# Substitutions in a minibinder against a Thermus cell wall-binding protein

The binder covers a patch of strands and loops where tryptophan and tyrosine rings lie beside several acidic side chains. This surface belongs to a cell wall-binding protein from Thermus, and the sequence shown may be just one domain of it.

Target sequence: MKSFLNPLKLLLLGLNVFLAAYSNSGGSGGSAALGTTWTLRSASLHTVTYGNGRFVAVGGSGTILTSSDGVTWTVRSSGTTAWLSGVTYGGGLFVAVGEGGTILTSSDGAMWVVQNSGTENALIGVTYGNGRFVAVGDEGTILTSSDGVTWRVQNLATVSTLYGVTYGNGRFVAVGYGGAILTSPDGVTWTEQTSGTTDWLEGVTYGNGFFVAVGRSGTILTSP

Starting minibinder, 63 residues: DIEKLLGPSDATPEELKELEKKVREALEKGTWKKVKNEIQKKYSKKGVPPGAVSALADELKKQ

The predicted pose of the binder on its target:
Amino acid sequence: MKSFLNPLKLLLLGLNVFLAAYSNSGGSGGSAALGTTWTLRSASLHTVTYGNGRFVAVGGSGTILTSSDGVTWTVRSSGTTAWLSGVTYGGGLFVAVGEGGTILTSSDGAMWVVQNSGTENALIGVTYGNGRFVAVGDEGTILTSSDGVTWRVQNLATVSTLYGVTYGNGRFVAVGYGGAILTSPDGVTWTEQTSGTTDWLEGVTYGNGFFVAVGRSGTILTSP
Amino acid sequence: DIEKLLGPSDATPEELKELEKKVREALEKGTWKKVKNEIQKKYSKKGVPPGAVSALADELKKQ
Repeated sequence: MKSFLNPLKLLLLGLNVFLAAYSNSGGSGGSAALGTTWTLRSASLHTVTYGNGRFVAVGGSGTILTSSDGVTWTVRSSGTTAWLSGVTYGGGLFVAVGEGGTILTSSDGAMWVVQNSGTENALIGVTYGNGRFVAVGDEGTILTSSDGVTWRVQNLATVSTLYGVTYGNGRFVAVGYGGAILTSPDGVTWTEQTSGTTDWLEGVTYGNGFFVAVGRSGTILTSP
Repeated sequence: DIEKLLGPSDATPEELKELEKKVREALEKGTWKKVKNEIQKKYSKKGVPPGAVSALADELKKQ
């Protein structure tokens, strides 16, 4: 059958821009760069952050890749096979989060430690701000931690899945299913805001004086 | 359509229909919170994001 043109393979060809970044390392296969053999991974990559002089990308099957230049990427052991959905850097620490309440931390991106989250709900987004990590996910789950090790559950059981969270302009903003938008100055007390849409909001960031949320059906929302 | 809702994955259309059936049955039986983690793990191995499974459940609750 059409293995070359399998629709799933074509979607992974969208990820082939990332596989070309592997090729651009020049060290594929036989290179002494970073001291490891490159291995093609079948798991998808979902998100990336920058901190402590390196990029950290995470994805399915507990995949973690790091790069100091965006070109040469090294596979890192994560200690889990859980799907990793989010990663951030703050307070001198990388934090990755994912399915089953998985939380991983690393100071350097190379060595990762599994932490107890206090939940089995999937975690989908994570950010750092105001001296604190905030992770969000299934069933309105919100977790906070000042050190990445001790996590407090702040669950908002009346809210559906939260997909994204960011910090800017003195507040956290979390977005999710059904057009949900929540704001908090400290990650603990959350106020629901009206978004004007029922479309899922899948991502949010702060930059240039604005929060920007994006979601299904090409939705883009902006707020100071 | 379930394939559009869940996005790209390695799961076959038959596997995605099975997923929808499992989630629907769990919601009808009132057991979704009990079985959610197991279902998410099973389908994450087929490339279905856990957040997408959550979204399917949220959508089915509205029906």

All structures and outcomes here are computed, and none comes from an experiment. Each design is made from, and compared with, the reference: the best design so far, initially the starting sequence. Residues belong to the binder unless marked as the target's.

## Design 1

What follows from p.Gln40Lys in helix 3 and p.Asp58Glu in helix 4?

Prediction: Binding is weaker, so the reference stays. Lys40 replaces a hydrogen bond to target Asp138 with a salt bridge, but Lys36 loses its own bridge to that residue as the binder shifts. Glu58 still touches target Tyr177 but drops the hydrogen bonds to target Thr161, perhaps because it is too long.

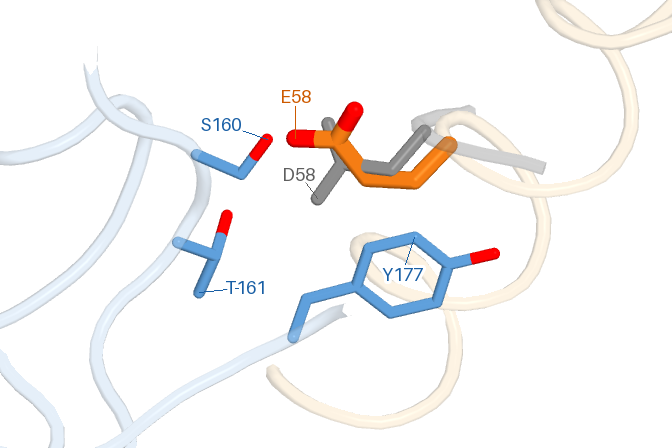
The p.Asp58Glu site near target Ser160, Thr161 and Tyr177, with the old side chain gray, the new one orange and target residues blue. Here and below, any dashes link polar atoms that lie close in one sampled model; the text follows the consensus of the predictions, so the two can differ.

## Design 2

How do the loop substitutions p.Pro8Val and p.Val48Glu fare?

Prediction: The pair is inferior by the score and is dropped. Position 8 has no lasting contact, and position 48 only grazes target Trp83, before and after. The binder moves, bringing Pro50 against target Ala122, but the contacts do not explain the loss.

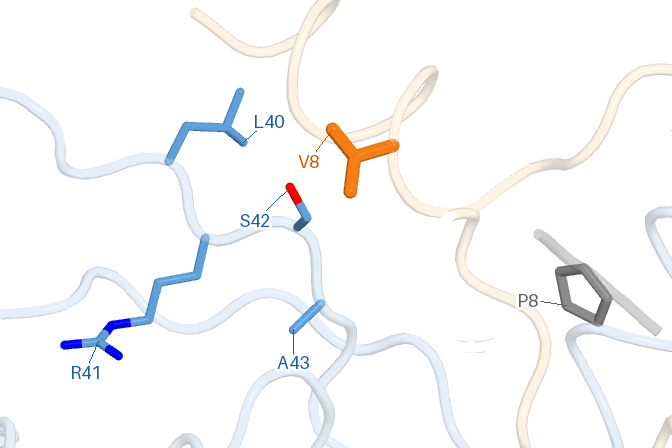
The p.Pro8Val site near target Leu40, Arg41, Ser42 and Ala43, with the old binder overlaid on the new pose.

## Design 3

What happens with p.Lys33Asn in helix 3 and p.Ser54Glu in helix 4?

Prediction: The modelled interaction gets much weaker, and neither is kept. The binder can no longer be placed reliably. In the reference, Lys33 forms a salt bridge with target Glu139, while Ser54 hydrogen-bonds to target Asp138 and rests on target Thr161. Removing a positive charge and adding a negative one probably suits this acidic patch poorly.

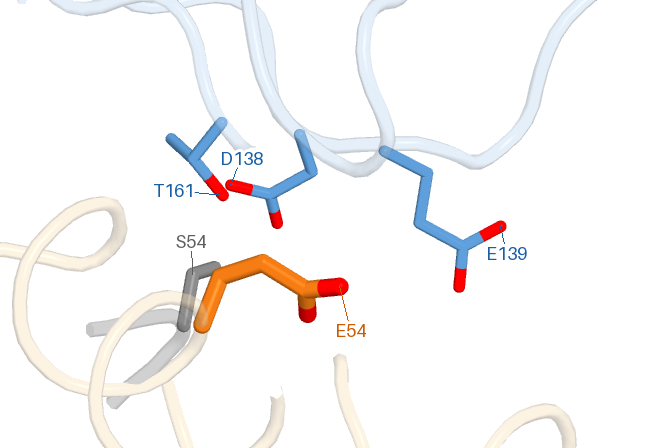
The p.Ser54Glu site with target Asp138, Glu139 and Thr161.

## Design 4

What if p.Lys33Asn is paired with p.Lys36Asn, also in helix 3?

Prediction: This is expected to be a far weaker binder, and the reference stands. The lysines supply salt bridges to target Asp138 and Glu139, and Lys36 also hydrogen-bonds to target Asn121. The short, neutral asparagines merely brush the surface. Lys61 picks up a bridge to target Glu139, apparently too little to compensate.

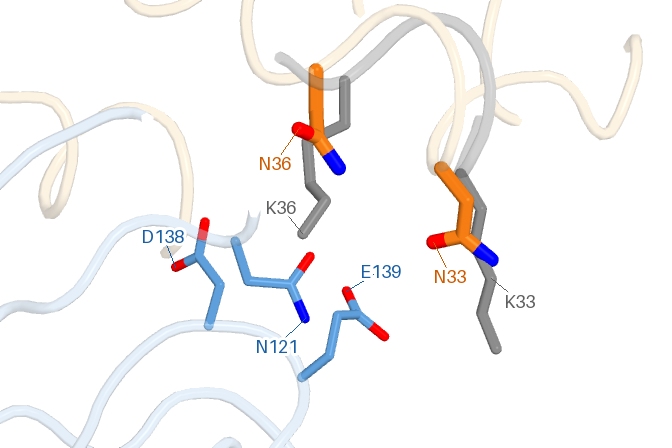
Substitutions p.Lys36Asn and p.Lys33Asn beside target Asn121, Asp138 and Glu139.

## Design 5

How does the binder respond to p.Leu5Glu in helix 1 and p.Pro50Asn in helix 4?

Prediction: Binding is greatly reduced, so both are discarded. Leu5 lies against target Trp200 and makes a backbone hydrogen bond to target Arg216; Glu5 keeps neither. In a shifted pose, Asn50 hydrogen-bonds to target Glu99 and touches target Ala122, but gives up proline's contact with target Trp83. Losing nonpolar contact with both tryptophans is a plausible cause.

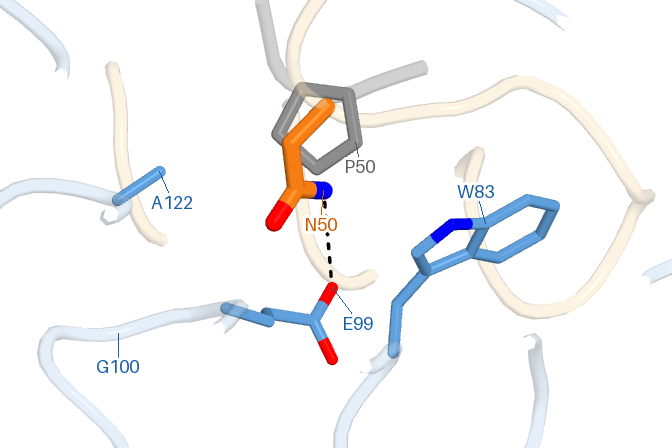
The p.Pro50Asn site among target Trp83, Glu99, Gly100 and Ala122.

## Design 6

What comes of the loop substitution p.Ser9Asp together with p.Ser54Glu?

Prediction: Binding is much weaker, and the reference is retained. No dependable pose emerges. Ser9 has no stable contact to lose, whereas Glu54 again replaces a small hydrogen-bond donor with an acid beside target Asp138. Its recurrence suggests repulsion or crowding, though it is never tested alone.

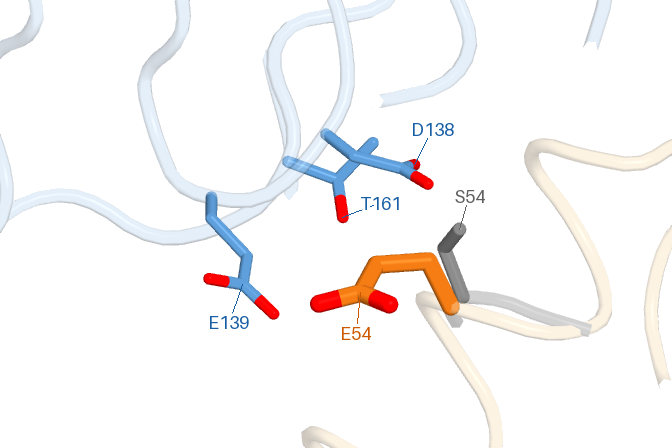
The p.Ser54Glu variant overlaid on the earlier pose, with target Asp138, Glu139 and Thr161.

## Design 7

What is the effect of p.Leu5Phe with p.Pro50Asp?

Prediction: The design is far inferior by the score and is set aside. Its placement is uncertain, so new contacts cannot be read. Phenylalanine may be too bulky for leucine's place on target Trp200, and aspartate puts a negative charge where proline meets target Trp83 and Glu99. Either could be responsible.

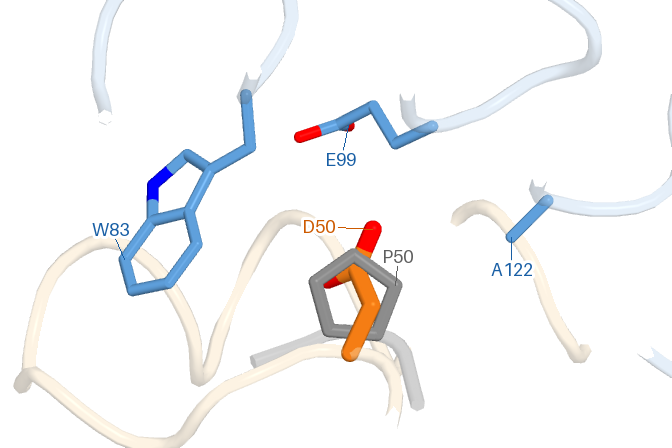
The p.Pro50Asp site with target Trp83, Glu99 and Ala122.

## Design 8

How do p.Ile2Val in helix 1 and p.Ala52Ser in helix 4 compare with the reference?

Prediction: Binding is essentially unchanged, and the reference stays. Neither position makes sustained contact with the target before or after, which probably explains the tolerance. Glu59 gains packing against target Tyr177 without evident benefit.

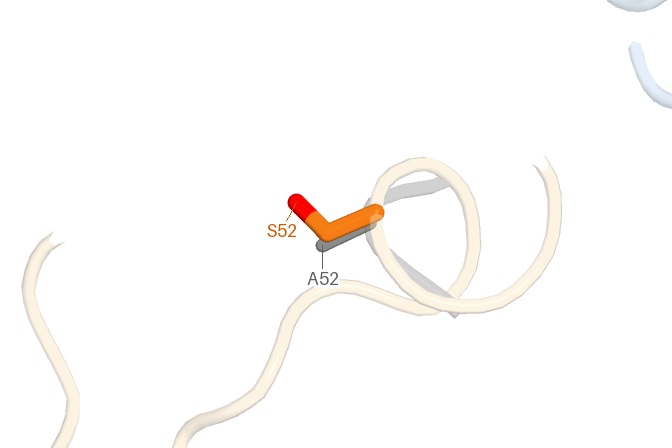
The p.Ala52Ser site, with no target residue near enough to draw.

## Design 9

What do p.Asn37Asp in helix 3 and the loop substitution p.Val48Phe do?

Prediction: The modelled interaction gets far weaker, so neither carries forward. Asn37 lightly touches target Glu120, and Asp37 puts a like charge close to it, making repulsion likely. Phe48, despite its ring, only skims target Trp83, as valine does. The pose shifts as in Design 2, with Pro50 meeting target Ala122, so position 48 may also contribute.

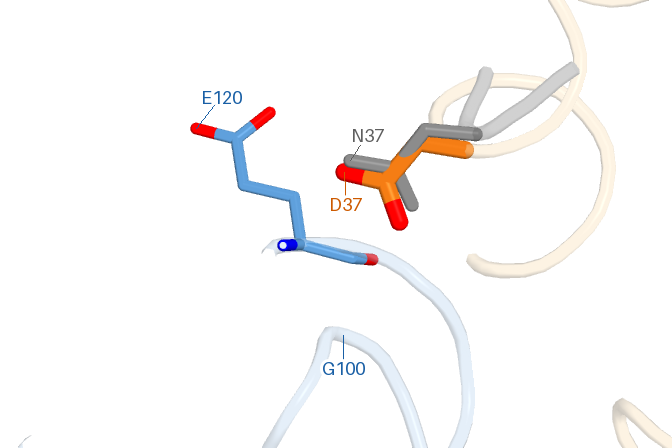
The p.Asn37Asp site near target Gly100 and Glu120.

## Design 10

What results from p.Gly51His and p.Ala55Val, both in helix 4?

Prediction: Binding is reduced, and the reference holds. His51 presses against target Ile124 and Tyr163, which glycine hardly touches. Val55 keeps alanine's contact with target Trp200 and adds target Tyr163, while Glu59 gains a hydrogen bond to that tryptophan. More contact brings no advantage, perhaps because larger side chains keep the helix from settling closely.

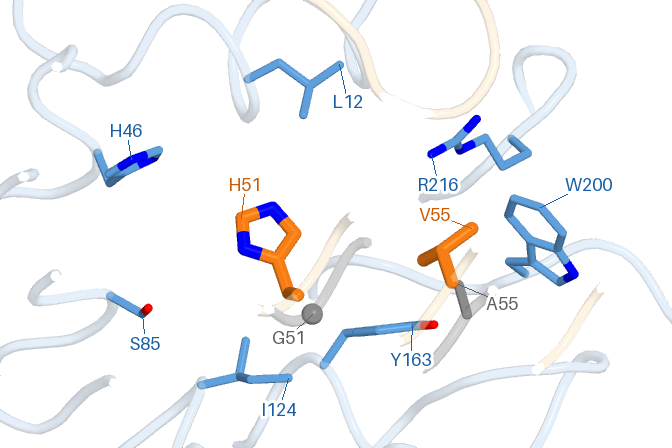
Substitutions p.Gly51His and p.Ala55Val, with target residues including Ile124, Tyr163 and Trp200.

## Design 11

Where do p.Gln40Glu and p.Gly51Leu lead?

Prediction: A much weaker binder is expected, and both are rejected. No convincing bound arrangement is found. Glutamate cannot donate glutamine's hydrogen bond to target Asp138 and would tend to repel it. Leucine may crowd target Ile124 and Tyr163, where glycine needs almost no room.

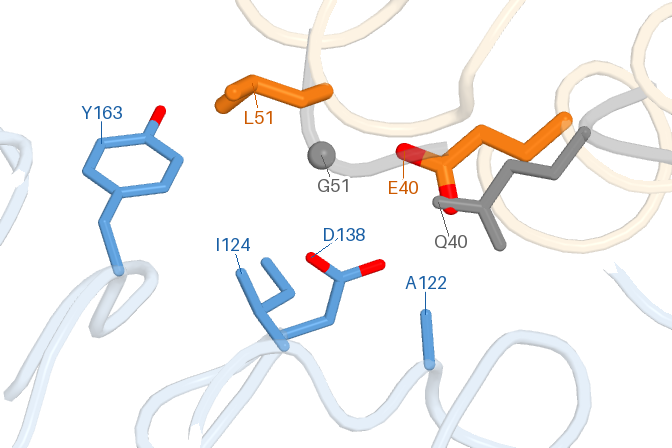
Substitutions p.Gln40Glu and p.Gly51Leu near target Ala122, Ile124, Asp138 and Tyr163.

## Design 12

What about p.Lys33Ala combined with p.Gly51His?

Prediction: Binding is weaker, leaving the reference in place. Ala33 loses lysine's packing and salt bridge with target Glu139, and His51 again lies against target Ile124 and Tyr163. Every design that enlarges position 51 falls behind, hinting at limited space, although each carries a second substitution.

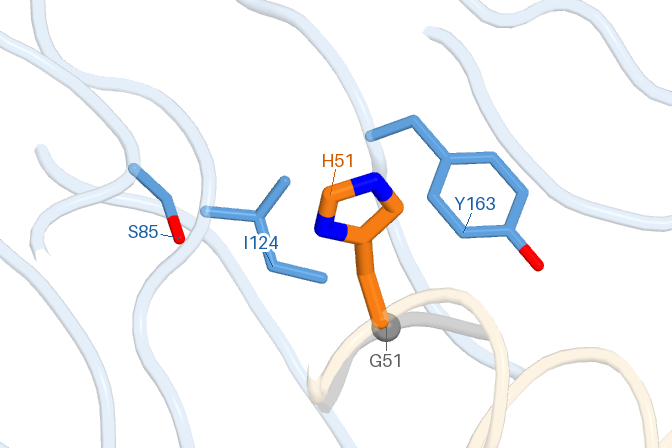
The p.Gly51His site with target Ser85, Ile124 and Tyr163.

## Design 13

How does the loop substitution p.Asp10Ala perform with p.Pro50Asp?

Prediction: Binding is sharply reduced, and the pair is abandoned. The model cannot settle on a pose. Asp10 has no regular partner on the target, so suspicion falls on exchanging Pro50, which sits against target Trp83 and Glu99, for an acid. Both polar replacements tried here accompany large losses, suggesting that proline's compact, nonpolar ring matters.

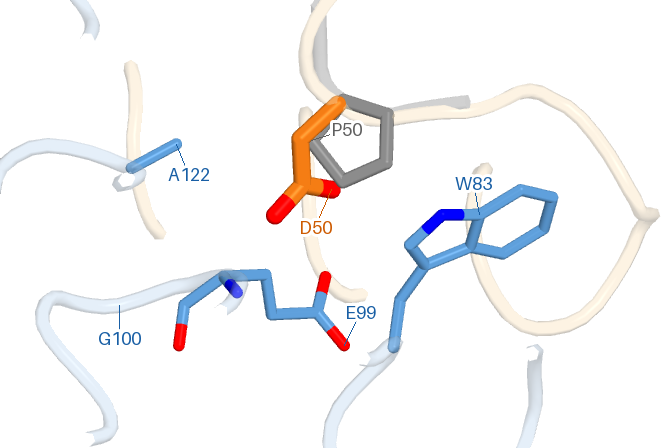
The p.Pro50Asp variant overlaid on the earlier pose, with target Trp83, Glu99, Gly100 and Ala122.

## Design 14

What happens with p.Leu5Ile and p.Asp58Asn?

Prediction: Binding is stronger, and this design becomes the reference. Ile5 preserves leucine's contacts with target Trp200 and Arg216. Asn58 loses the hydrogen bond to the backbone of target Thr161 but keeps one to its side chain, and adds a backbone-mediated bond to target Tyr177, against which it still rests. Glu59 gains a hydrogen bond to target Trp200. Shedding a negative charge while keeping aspartate's size may help on this acidic surface, though the two substitutions are not separated.

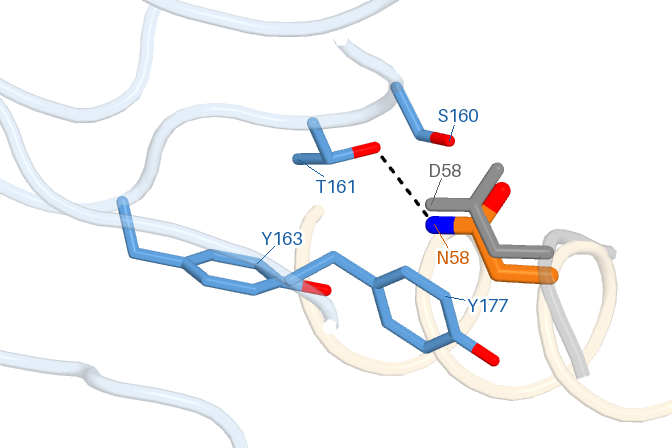
The p.Asp58Asn site with target Ser160, Thr161, Tyr163 and Tyr177.

## Design 15

What follows from p.Lys41Glu in helix 3 and p.Asn58Leu?

Prediction: The result is inferior by the score, so Design 14 remains the reference. Position 41 stays at the fringe of target Glu99, now with a like charge. Leu58 touches target Tyr177 but loses asparagine's hydrogen bonds. The binder shifts, also losing hydrogen bonds from Gln40 and Glu59 and the packing of Ser44 on target Trp83. As in Design 1, the missing bond to target Thr161 may matter.

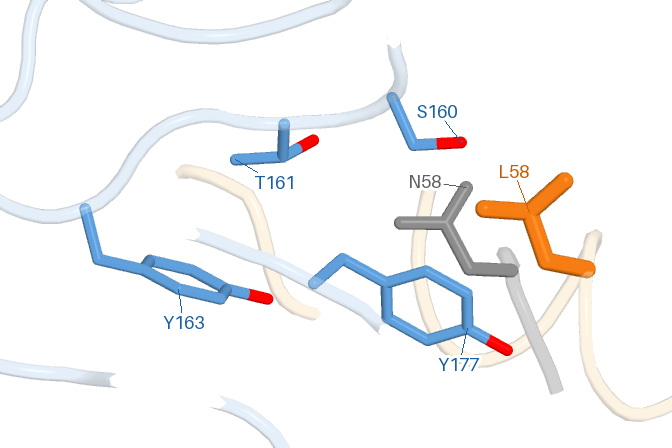
The p.Asn58Leu site with target Ser160, Thr161, Tyr163 and Tyr177.

## Design 16

How do p.Asn37His and p.Ser44Ala, both in helix 3, fare?

Prediction: The modelled interaction gets weaker, and neither is adopted. In the current reference, Asn37 hydrogen-bonds to the backbone of target Glu120; His37 leans on target Gly100 instead. Ala44 still touches target Trp83 but lacks the hydroxyl that bonds to target Glu99. These lost bonds seem to outweigh a salt bridge gained between Lys36 and target Glu139.

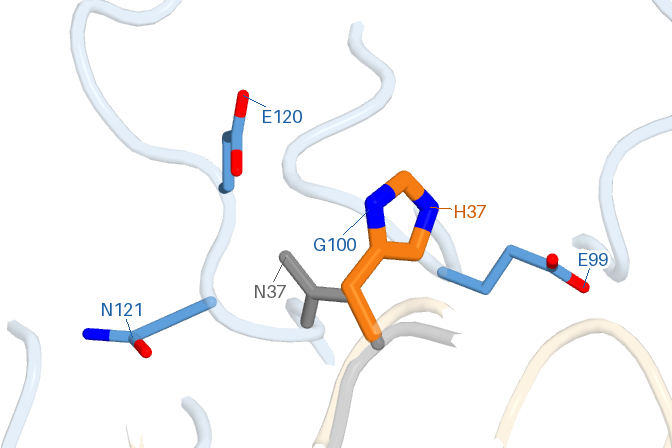
The p.Asn37His site with target Glu99, Gly100, Glu120 and Asn121.

## Design 17

What is the effect of p.Gln40Met with p.Ala55Gly?

Prediction: Binding is improved, and both join the reference. Met40 gives up the hydrogen bond to target Asp138, and Gly55 exchanges packing on target Trp200 for glancing contacts. Elsewhere, Ser54 gains a hydrogen bond to target Thr161, Lys36 trades packing on target Glu139 for a salt bridge, and Lys4 loses its backbone hydrogen bond to target Arg216. Glycine may let helix 4 sit closer, consistent with the loss seen with valine, but neither substitution can be credited alone.

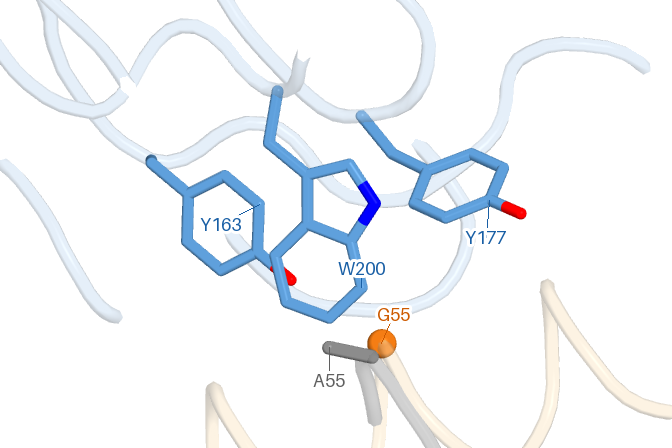
The p.Ala55Gly site facing target Tyr163, Tyr177 and Trp200.

## The resulting binder

Design 17 is the best overall, carrying p.Leu5Ile, p.Gln40Met, p.Ala55Gly and p.Asp58Asn. Its predicted binding is much stronger than that of the start, and its interface is modelled with confidence.

Final sequence: DIEKILGPSDATPEELKELEKKVREALEKGTWKKVKNEIMKKYSKKGVPPGAVSGLANELKKQ

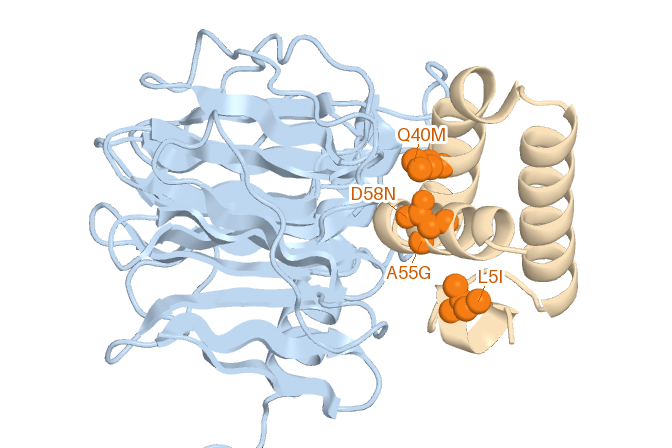
The whole final complex, with the target pale blue, the binder pale orange and side chains that differ from the start as orange spheres.

## What this target wants

Because substitutions come in pairs, these preferences are inferences. The predictions favor nonpolar contact with the target's tryptophans: a medium aliphatic side chain at position 5 against Trp200, and prolines at 49 and 50 against Trp83. Glycines at 51 and 55 suit the close approach to target Tyr163.

Along the acidic stretch, the predictions favor lysines and small, neutral hydrogen-bonding groups. Lys36 bridges target Asp138 and Glu139, and Lys61 also reaches the latter. Asn37 bonds to target Glu120, Ser44 to target Glu99, Ser54 to target Asp138 and Thr161, and Asn58 to target Thr161. Position 40 accepts uncharged methionine, while Glu59 shows that an acid can fit beside target Tyr177 and Trp200.

The predictions argue against acids at 37, 40, 50 and 54, added bulk at 51 and 55, and glutamate or phenylalanine at 5 and 48. They also discourage removing Lys33 or Lys36, or losing the bond from position 58 to target Thr161.